# A nanobody against the bacterial adapter protein ClpS

The starting design is a nanobody that sits across two loops and a helix end of bacterial ClpS, the ATP-dependent Clp protease adapter protein. All structures and binding changes here come from computation, not laboratory measurement.

Target sequence: MSIKDLTIEKTKTRLKEPKKYKVVMYNDDFTPMDFVVYILVNIFRKKHDDATNIMMKVHKEGSAVVGTYSYDIAVTKVEKANFLAKEEGFPFKIKVQEA

Starting nanobody: QVQLVESGGGLVQAGDSLRLSCAASGRTSNILPMGWFRQAPGKERERVASITLRRGRTDYADSVKGRFTISRDNAKRTLYLQMNTLKPEDTAVYYCAAGDTDGTTYWGQGTQVTVSS

This is the structural model for those sequences.
């Protein structure tokens, strides 16, 4: 294997980055604001100020991007959030979308 | 596909009590919470009280805490709002609402509550 072949292989590996996915949260009429902040802080690891800003954007604009993650991480966080909302009985809606 | 019918509104004096009722019918299997909202003239509709059907968790607007009580009779599929110590500021059209699992909200036609001083 030549040094040129090793360089090409490394370049291809570095250019092949994992696809990113965004997590989008949607507004509804029933889910309490403190539950939304709780989800954003504890599942999505937002600082409280950032969580409040995202919550207010969801309320004002109907939806907001929570963050961008690899597929497996985005799905895991969304499933955990939806599970907690279902246990409380809220019509909370949060989805994974291709970035 | 869900029908909500409010009753119990009317004209009362400050300090009086009223009890609102909301009968739910149709396909209610996907309903998660129910609640009462109100809209005064020239204002946006606001949530007054809500209750989750699974755990009975209640939530109240600060302006009505300690005066209003939301409750539900699951056997009758009826939601109630007991309104005590009514104030003129409580004057509004009151709407029963139900939240579907898909985030859709079903609304009743509304019942007028007028509180005179």
């Amino acid at each position: 294997m030549s040094i040129k072949d090793l360089t090409i292989e490394k370049t291809k590996t570095r250019l092949k980055e994992p696809k990113k996915y965004k997590v989008v949260m949607y507004n509804d009429d029933f889910t309490p604001m403190d539950f939304v902040v709780y989800i954003l802080v504890n599942i999505f690891r937002k600082k409280h100020d950032d969580a409040t800003n995202i919550m207010m954007k969801v309320h004002k604009e109907g939806s907001a991007v929570v963050g961008t993650y690899s597929y497996d991480i985005a799905v895991t966080k969304v499933e955990k959030a939806n599970f907690l909302a279902k246990e409380e009985g809220f019509p909370f809606k949060i989805k994974v979308q291709e970035a | 596909q869900v029908q909500l019918v409010e009753s119990g509104g009317g004209l009362v004096q400050a300090g009086d009590s009223l009890r609102l009722s909301c009968a739910a019918s149709g396909r209610t299997s996907n309903i998660l919470p129910m609640g009462w909202f109100r809209q005064a003239p020239g204002k946006e509709r606001e949530r007054v009280a809500s209750i989750t059907l699974r755990r009975g968790r209640t939530d109240y607007a600060d302006s009505v805490k300690g005066r209003f009580t939301i409750s539900r009779d699951n056997a009758k599929r009826t939601l109630y709002l007991q309104m005590n110590t009514l104030k003129p500021e409580d004057t509004a059209v009151y709407y029963c609402a139900a939240g579907d699992t898909d985030g859709t909200t079903y609304w009743g036609q509304g019942t007028q509550v007028t509180v005179s001083s």

Numbering is sequential along each chain, not by an antibody scheme. The binder's Leu32, Pro33, Phe37 and Thr52 cover a hydrophobic ClpS patch formed by Phe30, Gly89, Phe90 and Pro91. In CDR2, Arg54, Arg55 and Arg57 form salt bridges with the target's acidic pair, Glu87 and Glu88. In CDR3, Thr105 hydrogen-bonds to ClpS Asp29.

## 1. Positions 33 and 105

With Pro33 to Tyr and Thr105 to Lys, predicted affinity decreases sharply. Both original residues lie against ClpS Phe30, and their larger replacements may crowd it, but the mutant has no reliable pose to confirm this.

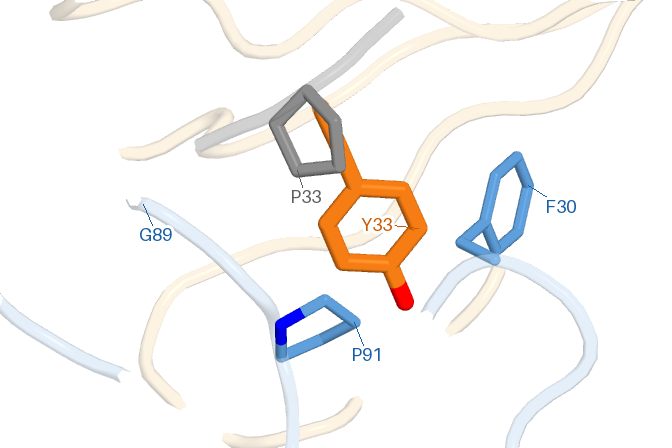
Pro33 to Tyr near ClpS Phe30, Gly89 and Pro91, with the old side chain gray, the new orange and target residues blue. Throughout, dashed lines are the polar contacts of just the one model drawn; only those that persist from model to model count as bonds in the text.

## 2. Positions 55 and 101

Arg55 to Gly with Thr101 to Val gives a poorer predicted binder. Glycine gives up salt bridges to ClpS Glu87 and Glu88 and a hydrogen bond to the Glu87 backbone. Binder Arg57 also loses its bridge, while gaining contact with ClpS Pro32. Position 101 makes no steady contact either way, so lost charge pairing is the likelier cause.

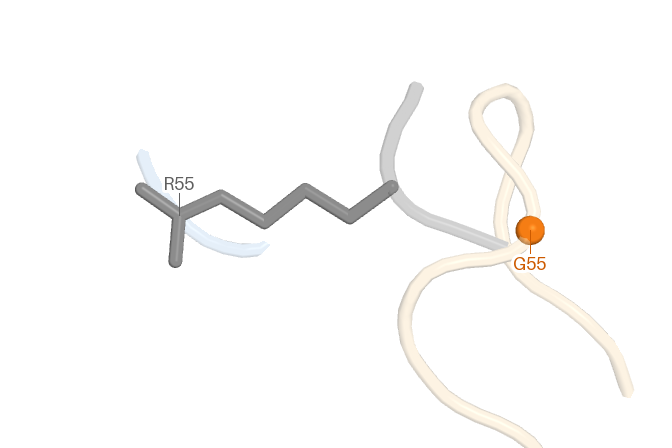
Arg55 to Gly, with the old binder laid onto the new pose.

## 3. Positions 33, 57 and 101

Together, Pro33 to Ser, Arg57 to Ile and Thr101 to Val are expected to hurt. Ser33 trades contact with ClpS Pro91 for a hydrogen bond to the Gly89 backbone. Ile57 lacks arginine's hold on ClpS Glu88 and Phe90, and binder Arg55 loses its bridge to target Glu87. New hydrogen bonding apparently cannot repay these losses.

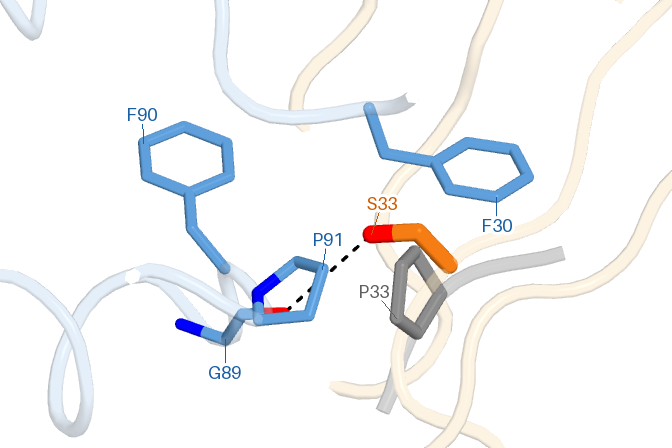
Pro33 to Ser beside ClpS Phe30, Gly89, Phe90 and Pro91.

## 4. Positions 34, 100 and 105

After Met34 to Val, Asp100 to Ile and Thr105 to Met, predicted binding is much weaker. The first two positions only graze the target beforehand. Methionine cannot replace threonine's hydrogen bond to ClpS Asp29, which may matter, though the new pose is uncertain.

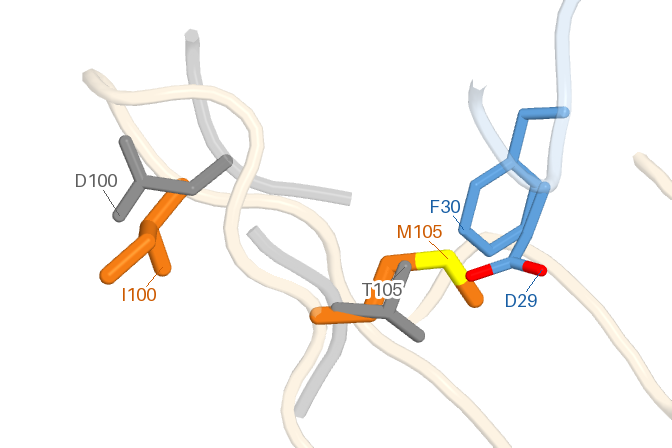
Thr105 to Met and Asp100 to Ile, laid onto the parent's pose, with ClpS Asp29 and Phe30.

## 5. Positions 32, 55 and 98

Leu32 to Asn, Arg55 to Ile and Ala98 to Gly decrease predicted affinity. Polar Asn32 loses leucine's packing against ClpS Gly89 and Pro91, and uncharged Ile55 cannot pair with the glutamates. Either loss could be responsible. Position 98 stays marginal to the interface.

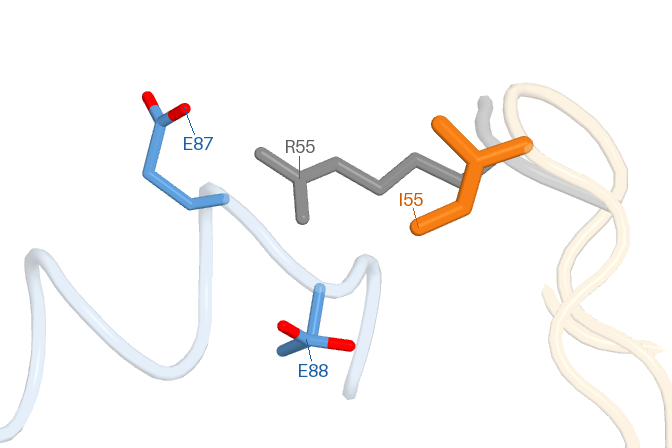
Arg55 to Ile beside ClpS Glu87 and Glu88.

## 6. Positions 35, 52 and 99

The mutant carrying Gly35 to Leu, Thr52 to Pro and Gly99 to Ala is a far poorer predicted binder. It cannot be placed reliably. Both glycines skim ClpS Phe30, where room may be limited, and proline could distort CDR2 where Thr52 meets ClpS Phe90.

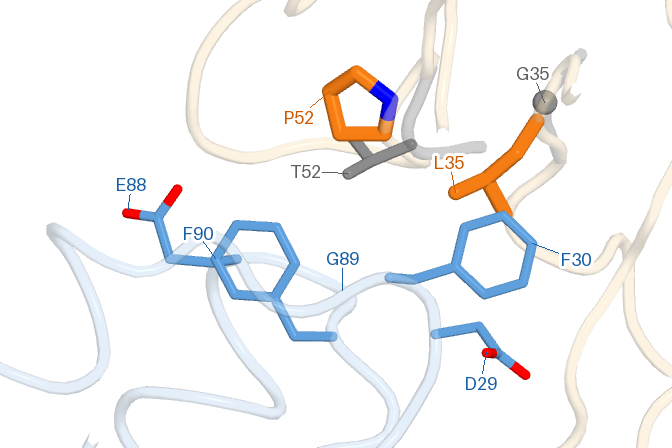
Thr52 to Pro and Gly35 to Leu, laid onto the parent's pose, near ClpS Phe30 and Phe90.

## 7. Positions 32 and 97

Leu32 to Gln and Ala97 to Asn are expected to hurt greatly. Both put polar amides where nonpolar side chains border the patch, at ClpS Pro91 and Phe30 respectively. Burying unpaired amides is costly, but without a trustworthy pose this explanation is tentative.

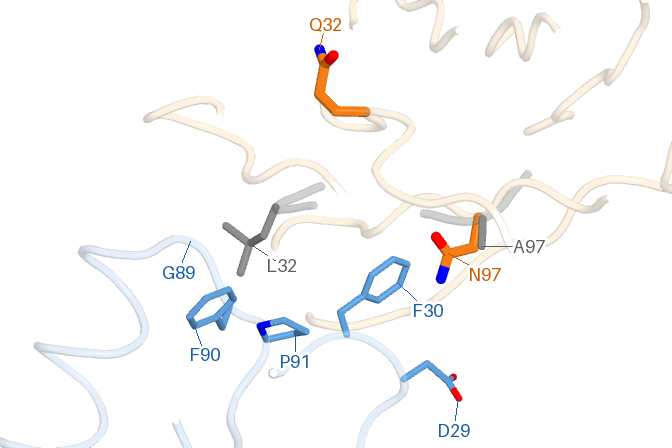
Leu32 to Gln and Ala97 to Asn, laid onto the parent's pose, near ClpS Phe30 and Pro91.

## 8. Positions 32 and 103

With Leu32 to Ile and Gly103 to Tyr, predicted affinity increases. Ile32 preserves the contacts with ClpS Gly89 and Pro91. In CDR3, where glycine hardly reaches the target, tyrosine rests against ClpS Pro91 and Lys93. This added surface plausibly helps, although neither edit is tested alone. Both enter the parent sequence.

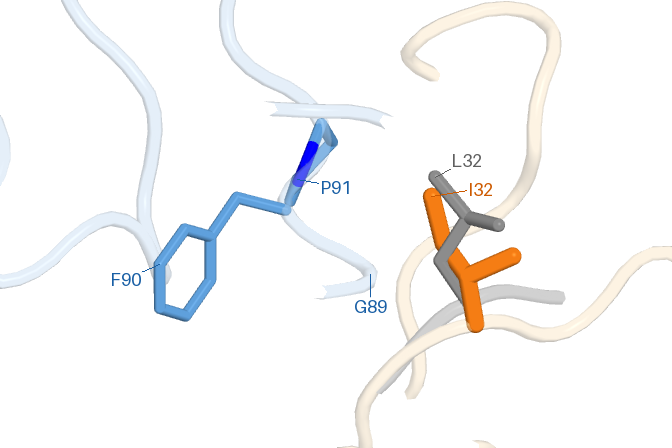
Leu32 to Ile beside ClpS Gly89, Phe90 and Pro91.

## 9. Positions 52, 97 and 103

Thr52 to Val, Ala97 to Gly and Tyr103 to Phe make predicted binding far weaker. The edits remove hydroxyls from residues touching ClpS Phe90 and Lys93, and a methyl lying against its Phe30. No dependable pose emerges to show which matters.

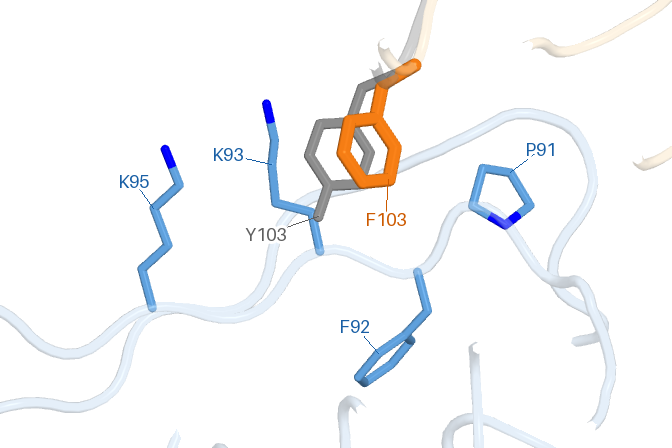
Tyr103 to Phe near ClpS Pro91, Phe92, Lys93 and Lys95.

## 10. Positions 33, 53 and 99

Pro33 to Ile, Leu53 to Ile and Gly99 to Ala yield a better predicted binder. Ile33 adds ClpS Phe90 to proline's contacts, and Ala99 settles against ClpS Phe30 and Pro91. Position 53 has no steady contact. Fuller coverage of the patch seems to outweigh losing the contacts of binder Thr105. All three edits are kept.

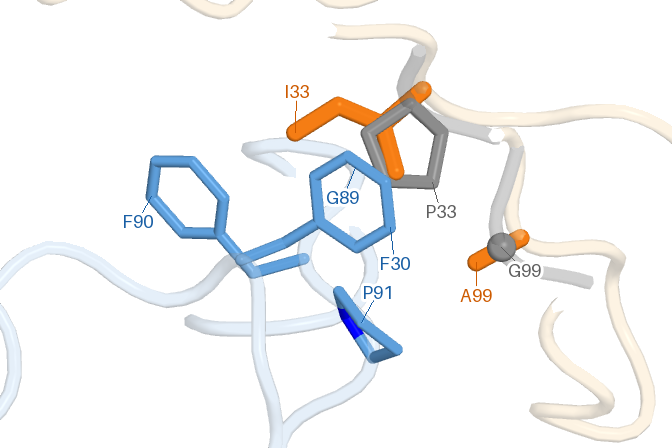
Pro33 to Ile and Gly99 to Ala with ClpS Phe30, Phe90 and Pro91.

## 11. Positions 33, 57 and 103

Following Ile33 to Pro, Arg57 to Thr and Tyr103 to Gly, predicted affinity decreases steeply. Pro33 and Thr57 both lose ClpS Phe90, and Gly103 loses ClpS Pro91. Threonine also forfeits salt bridges to target Asp34 and Glu88. Lost packing and charge pairing probably both contribute.

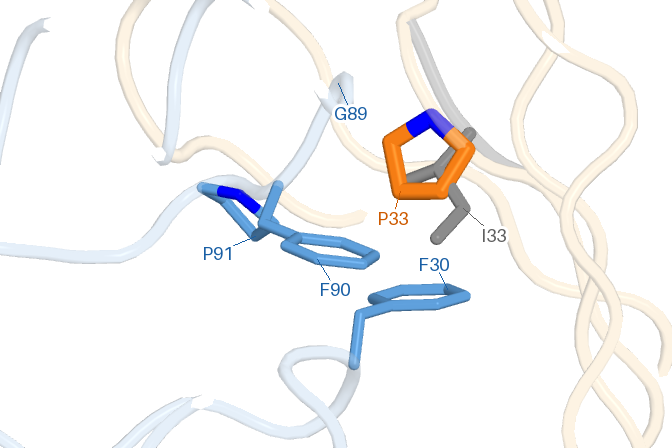
Ile33 to Pro beside ClpS Phe30, Phe90 and Pro91.

## 12. Positions 99 and 103

Ala99 to Ile with Tyr103 to Asp is expected to hurt severely. Ile99 reaches the same target residues as alanine despite its bulk, while Asp103 only brushes ClpS Pro91 and Lys93. The binder's Arg47 and Trp107 lose contacts with ClpS Phe30 and Asp29 respectively, suggesting a disturbed fit.

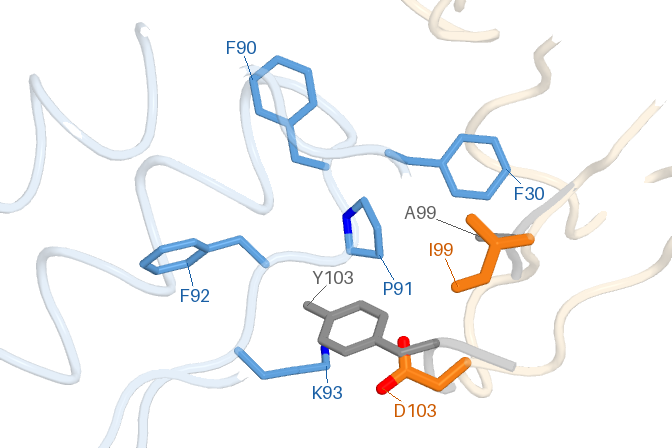
Ala99 to Ile and Tyr103 to Asp with ClpS Phe30, Pro91 and Lys93.

## 13. Positions 33 and 99

With Ile33 to Pro and Ala99 to Arg, predicted binding is much weaker. The pose is unresolved, but a long, charged arginine seems ill suited to alanine's place against ClpS Phe30 and Pro91, and proline may again give up ClpS Phe90.

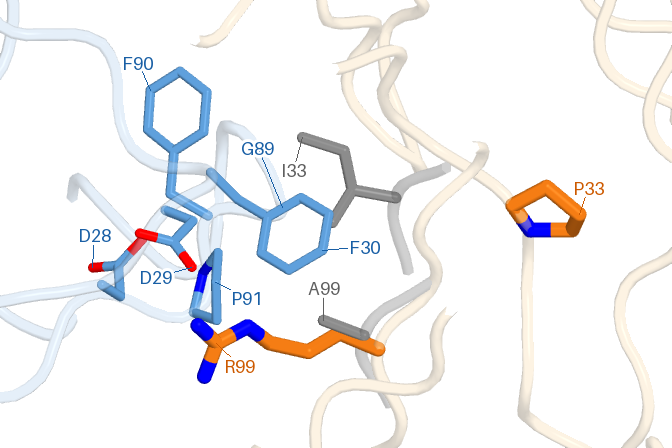
Ala99 to Arg and Ile33 to Pro near ClpS Phe30, Phe90 and Pro91.

## 14. Positions 32, 33 and 35

Ile32 to Gln, Ile33 to Tyr and Gly35 to Ser produce a far poorer predicted binder, with no credible placement. Both isoleucines lie on the hydrophobic patch, so added polarity and bulk in CDR1 may spoil the match.

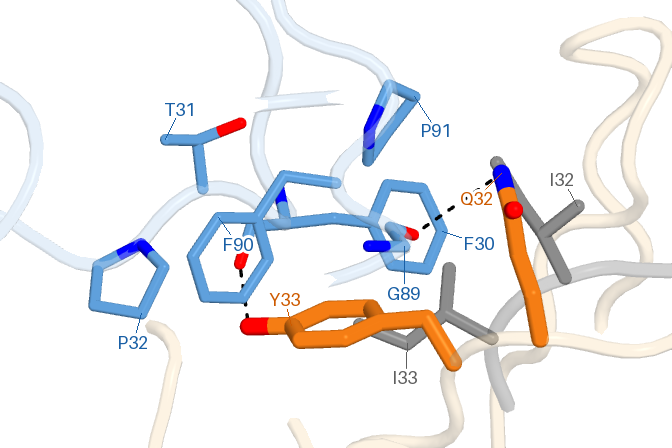
Ile33 to Tyr and Ile32 to Gln near ClpS Phe30, Phe90 and Pro91.

## 15. Positions 50 and 57

After Ser50 to Tyr and Arg57 to Lys, predicted binding is stronger. Serine scarcely reaches ClpS Phe30, whereas tyrosine spans the target's Phe30, Pro32 and Phe90, all natural partners for an aromatic ring. Lys57 keeps the bridge to ClpS Glu88 but drops the target's Asp34 and Phe90. The ring may more than cover those losses. The parent sequence takes both edits.

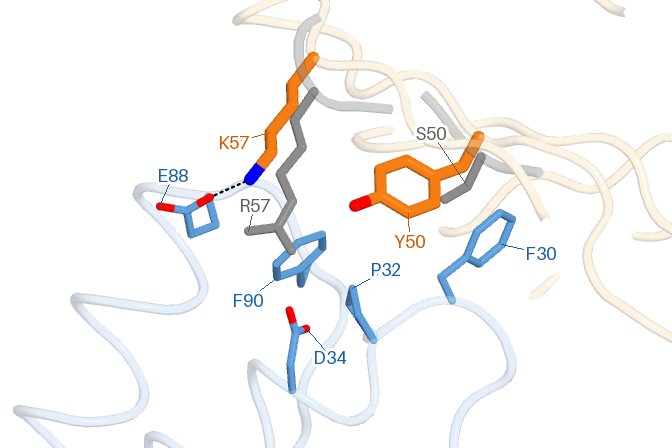
Arg57 to Lys and Ser50 to Tyr with ClpS Phe30, Pro32, Asp34, Glu88 and Phe90.

## 16. Positions 33 and 50

Ile33 to Leu and Tyr50 to Asp greatly decrease predicted affinity. Aspartate would replace a ring with a charge beside ClpS Phe30 and Phe90, a likely penalty. Leucine's different branching could also matter, but the pose is too uncertain to tell.

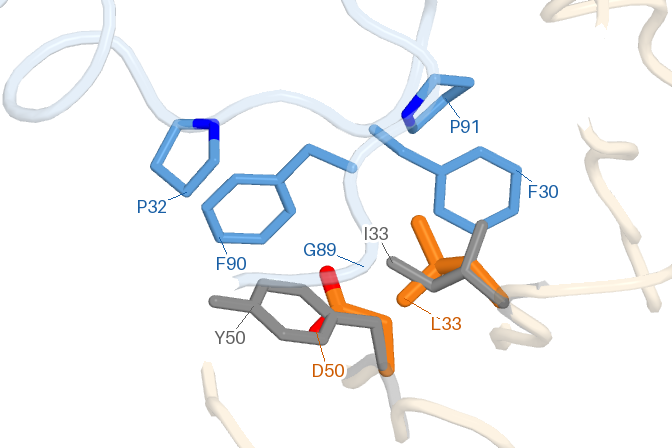
Ile33 to Leu and Tyr50 to Asp, laid onto the parent's pose, near ClpS Phe30, Pro32 and Phe90.

## 17. Positions 35 and 98

Gly35 to Ile and Ala98 to Ile are expected to hurt substantially. Ile35 gains contact with ClpS Phe30, but binder Tyr50 loses that ring and binder Ile33 loses ClpS Pro91. Position 98 remains peripheral. The extra bulk appears to displace existing packing.

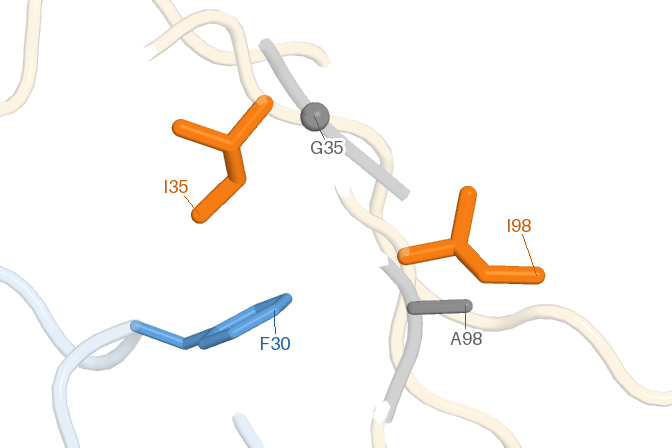
Gly35 to Ile and Ala98 to Ile with ClpS Phe30.

## 18. Positions 33 and 103

Combining Ile33 to Met with Tyr103 to Trp makes a much poorer predicted binder. Ile33 covers the patch and Tyr103 lies along ClpS Pro91 to Lys93. The replacements keep similar chemistry, so shape may be decisive, though no reliable pose shows how.

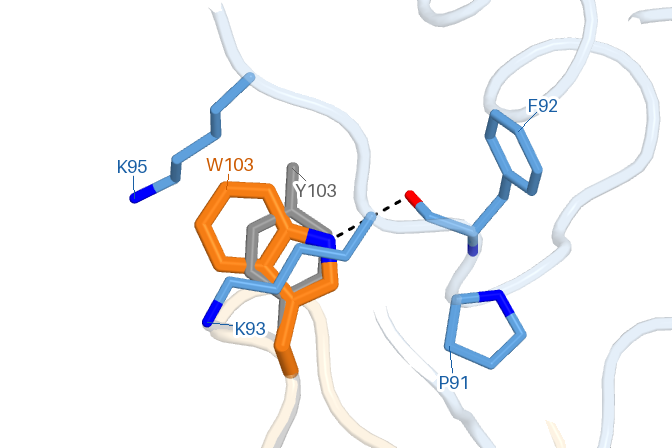
Tyr103 to Trp near ClpS Pro91, Phe92, Lys93 and Lys95.

## 19. Positions 35 and 55

With Gly35 to Val and Arg55 to Asn, predicted binding is far weaker. Val35 meets ClpS Phe30, and binder Tyr50 again loses it. Short, neutral Asn55 surrenders the salt bridge and backbone hydrogen bond to ClpS Glu87. Both changes plausibly count.

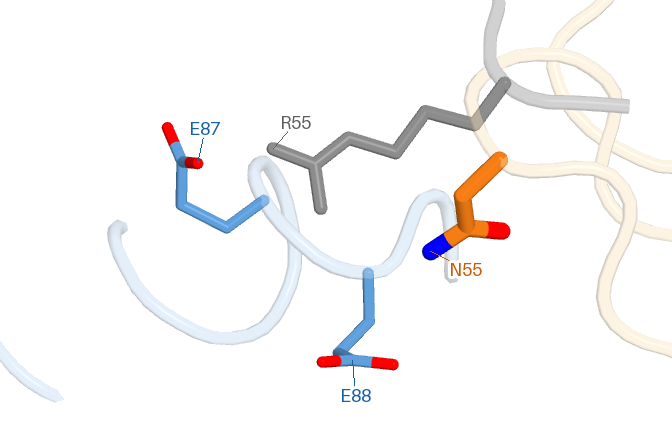
Arg55 to Asn beside ClpS Glu87 and Glu88.

## The final design and what ClpS wants

The best design is mutant 15, which also carries the edits of mutants 8 and 10. It is a far better predicted binder than the start, with a confidently modelled interface.

Final nanobody: QVQLVESGGGLVQAGDSLRLSCAASGRTSNIIIMGWFRQAPGKERERVAYITIRRGKTDYADSVKGRFTISRDNAKRTLYLQMNTLKPEDTAVYYCAAADTDYTTYWGQGTQVTVSS

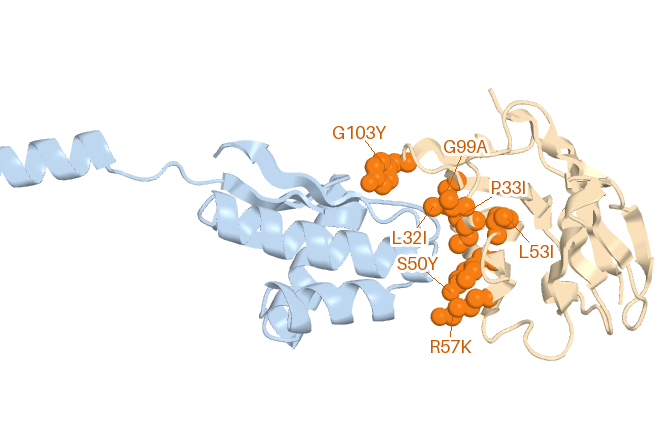
The final complex, with ClpS pale blue, the binder pale orange and side chains that differ from the start as orange spheres.

Every mutant combines edits, so preferences at single positions are inferred. The predictions favor closely fitted hydrophobic cover for ClpS Phe30, Phe90 and Pro91. The binder supplies it with isoleucines at 32 and 33, small alanines at 97 and 99, and tyrosines at 50 and 103. Its framework residues Phe37, Arg47 and Trp107 hold the target loop bearing Asp29 and Phe30. Beside the patch, the predictions favor positive binder side chains: Arg55 for ClpS Glu87, and lysine or arginine at 57 for ClpS Glu88.

They disfavor removing those charges, replacing the binder's Gly35, putting polar amides at 32 or aspartate at 50 or 103, and enlarging 99 beyond alanine. Even conservative replacements for the binder's Ile33 and Tyr103 appear only in much poorer predicted binders.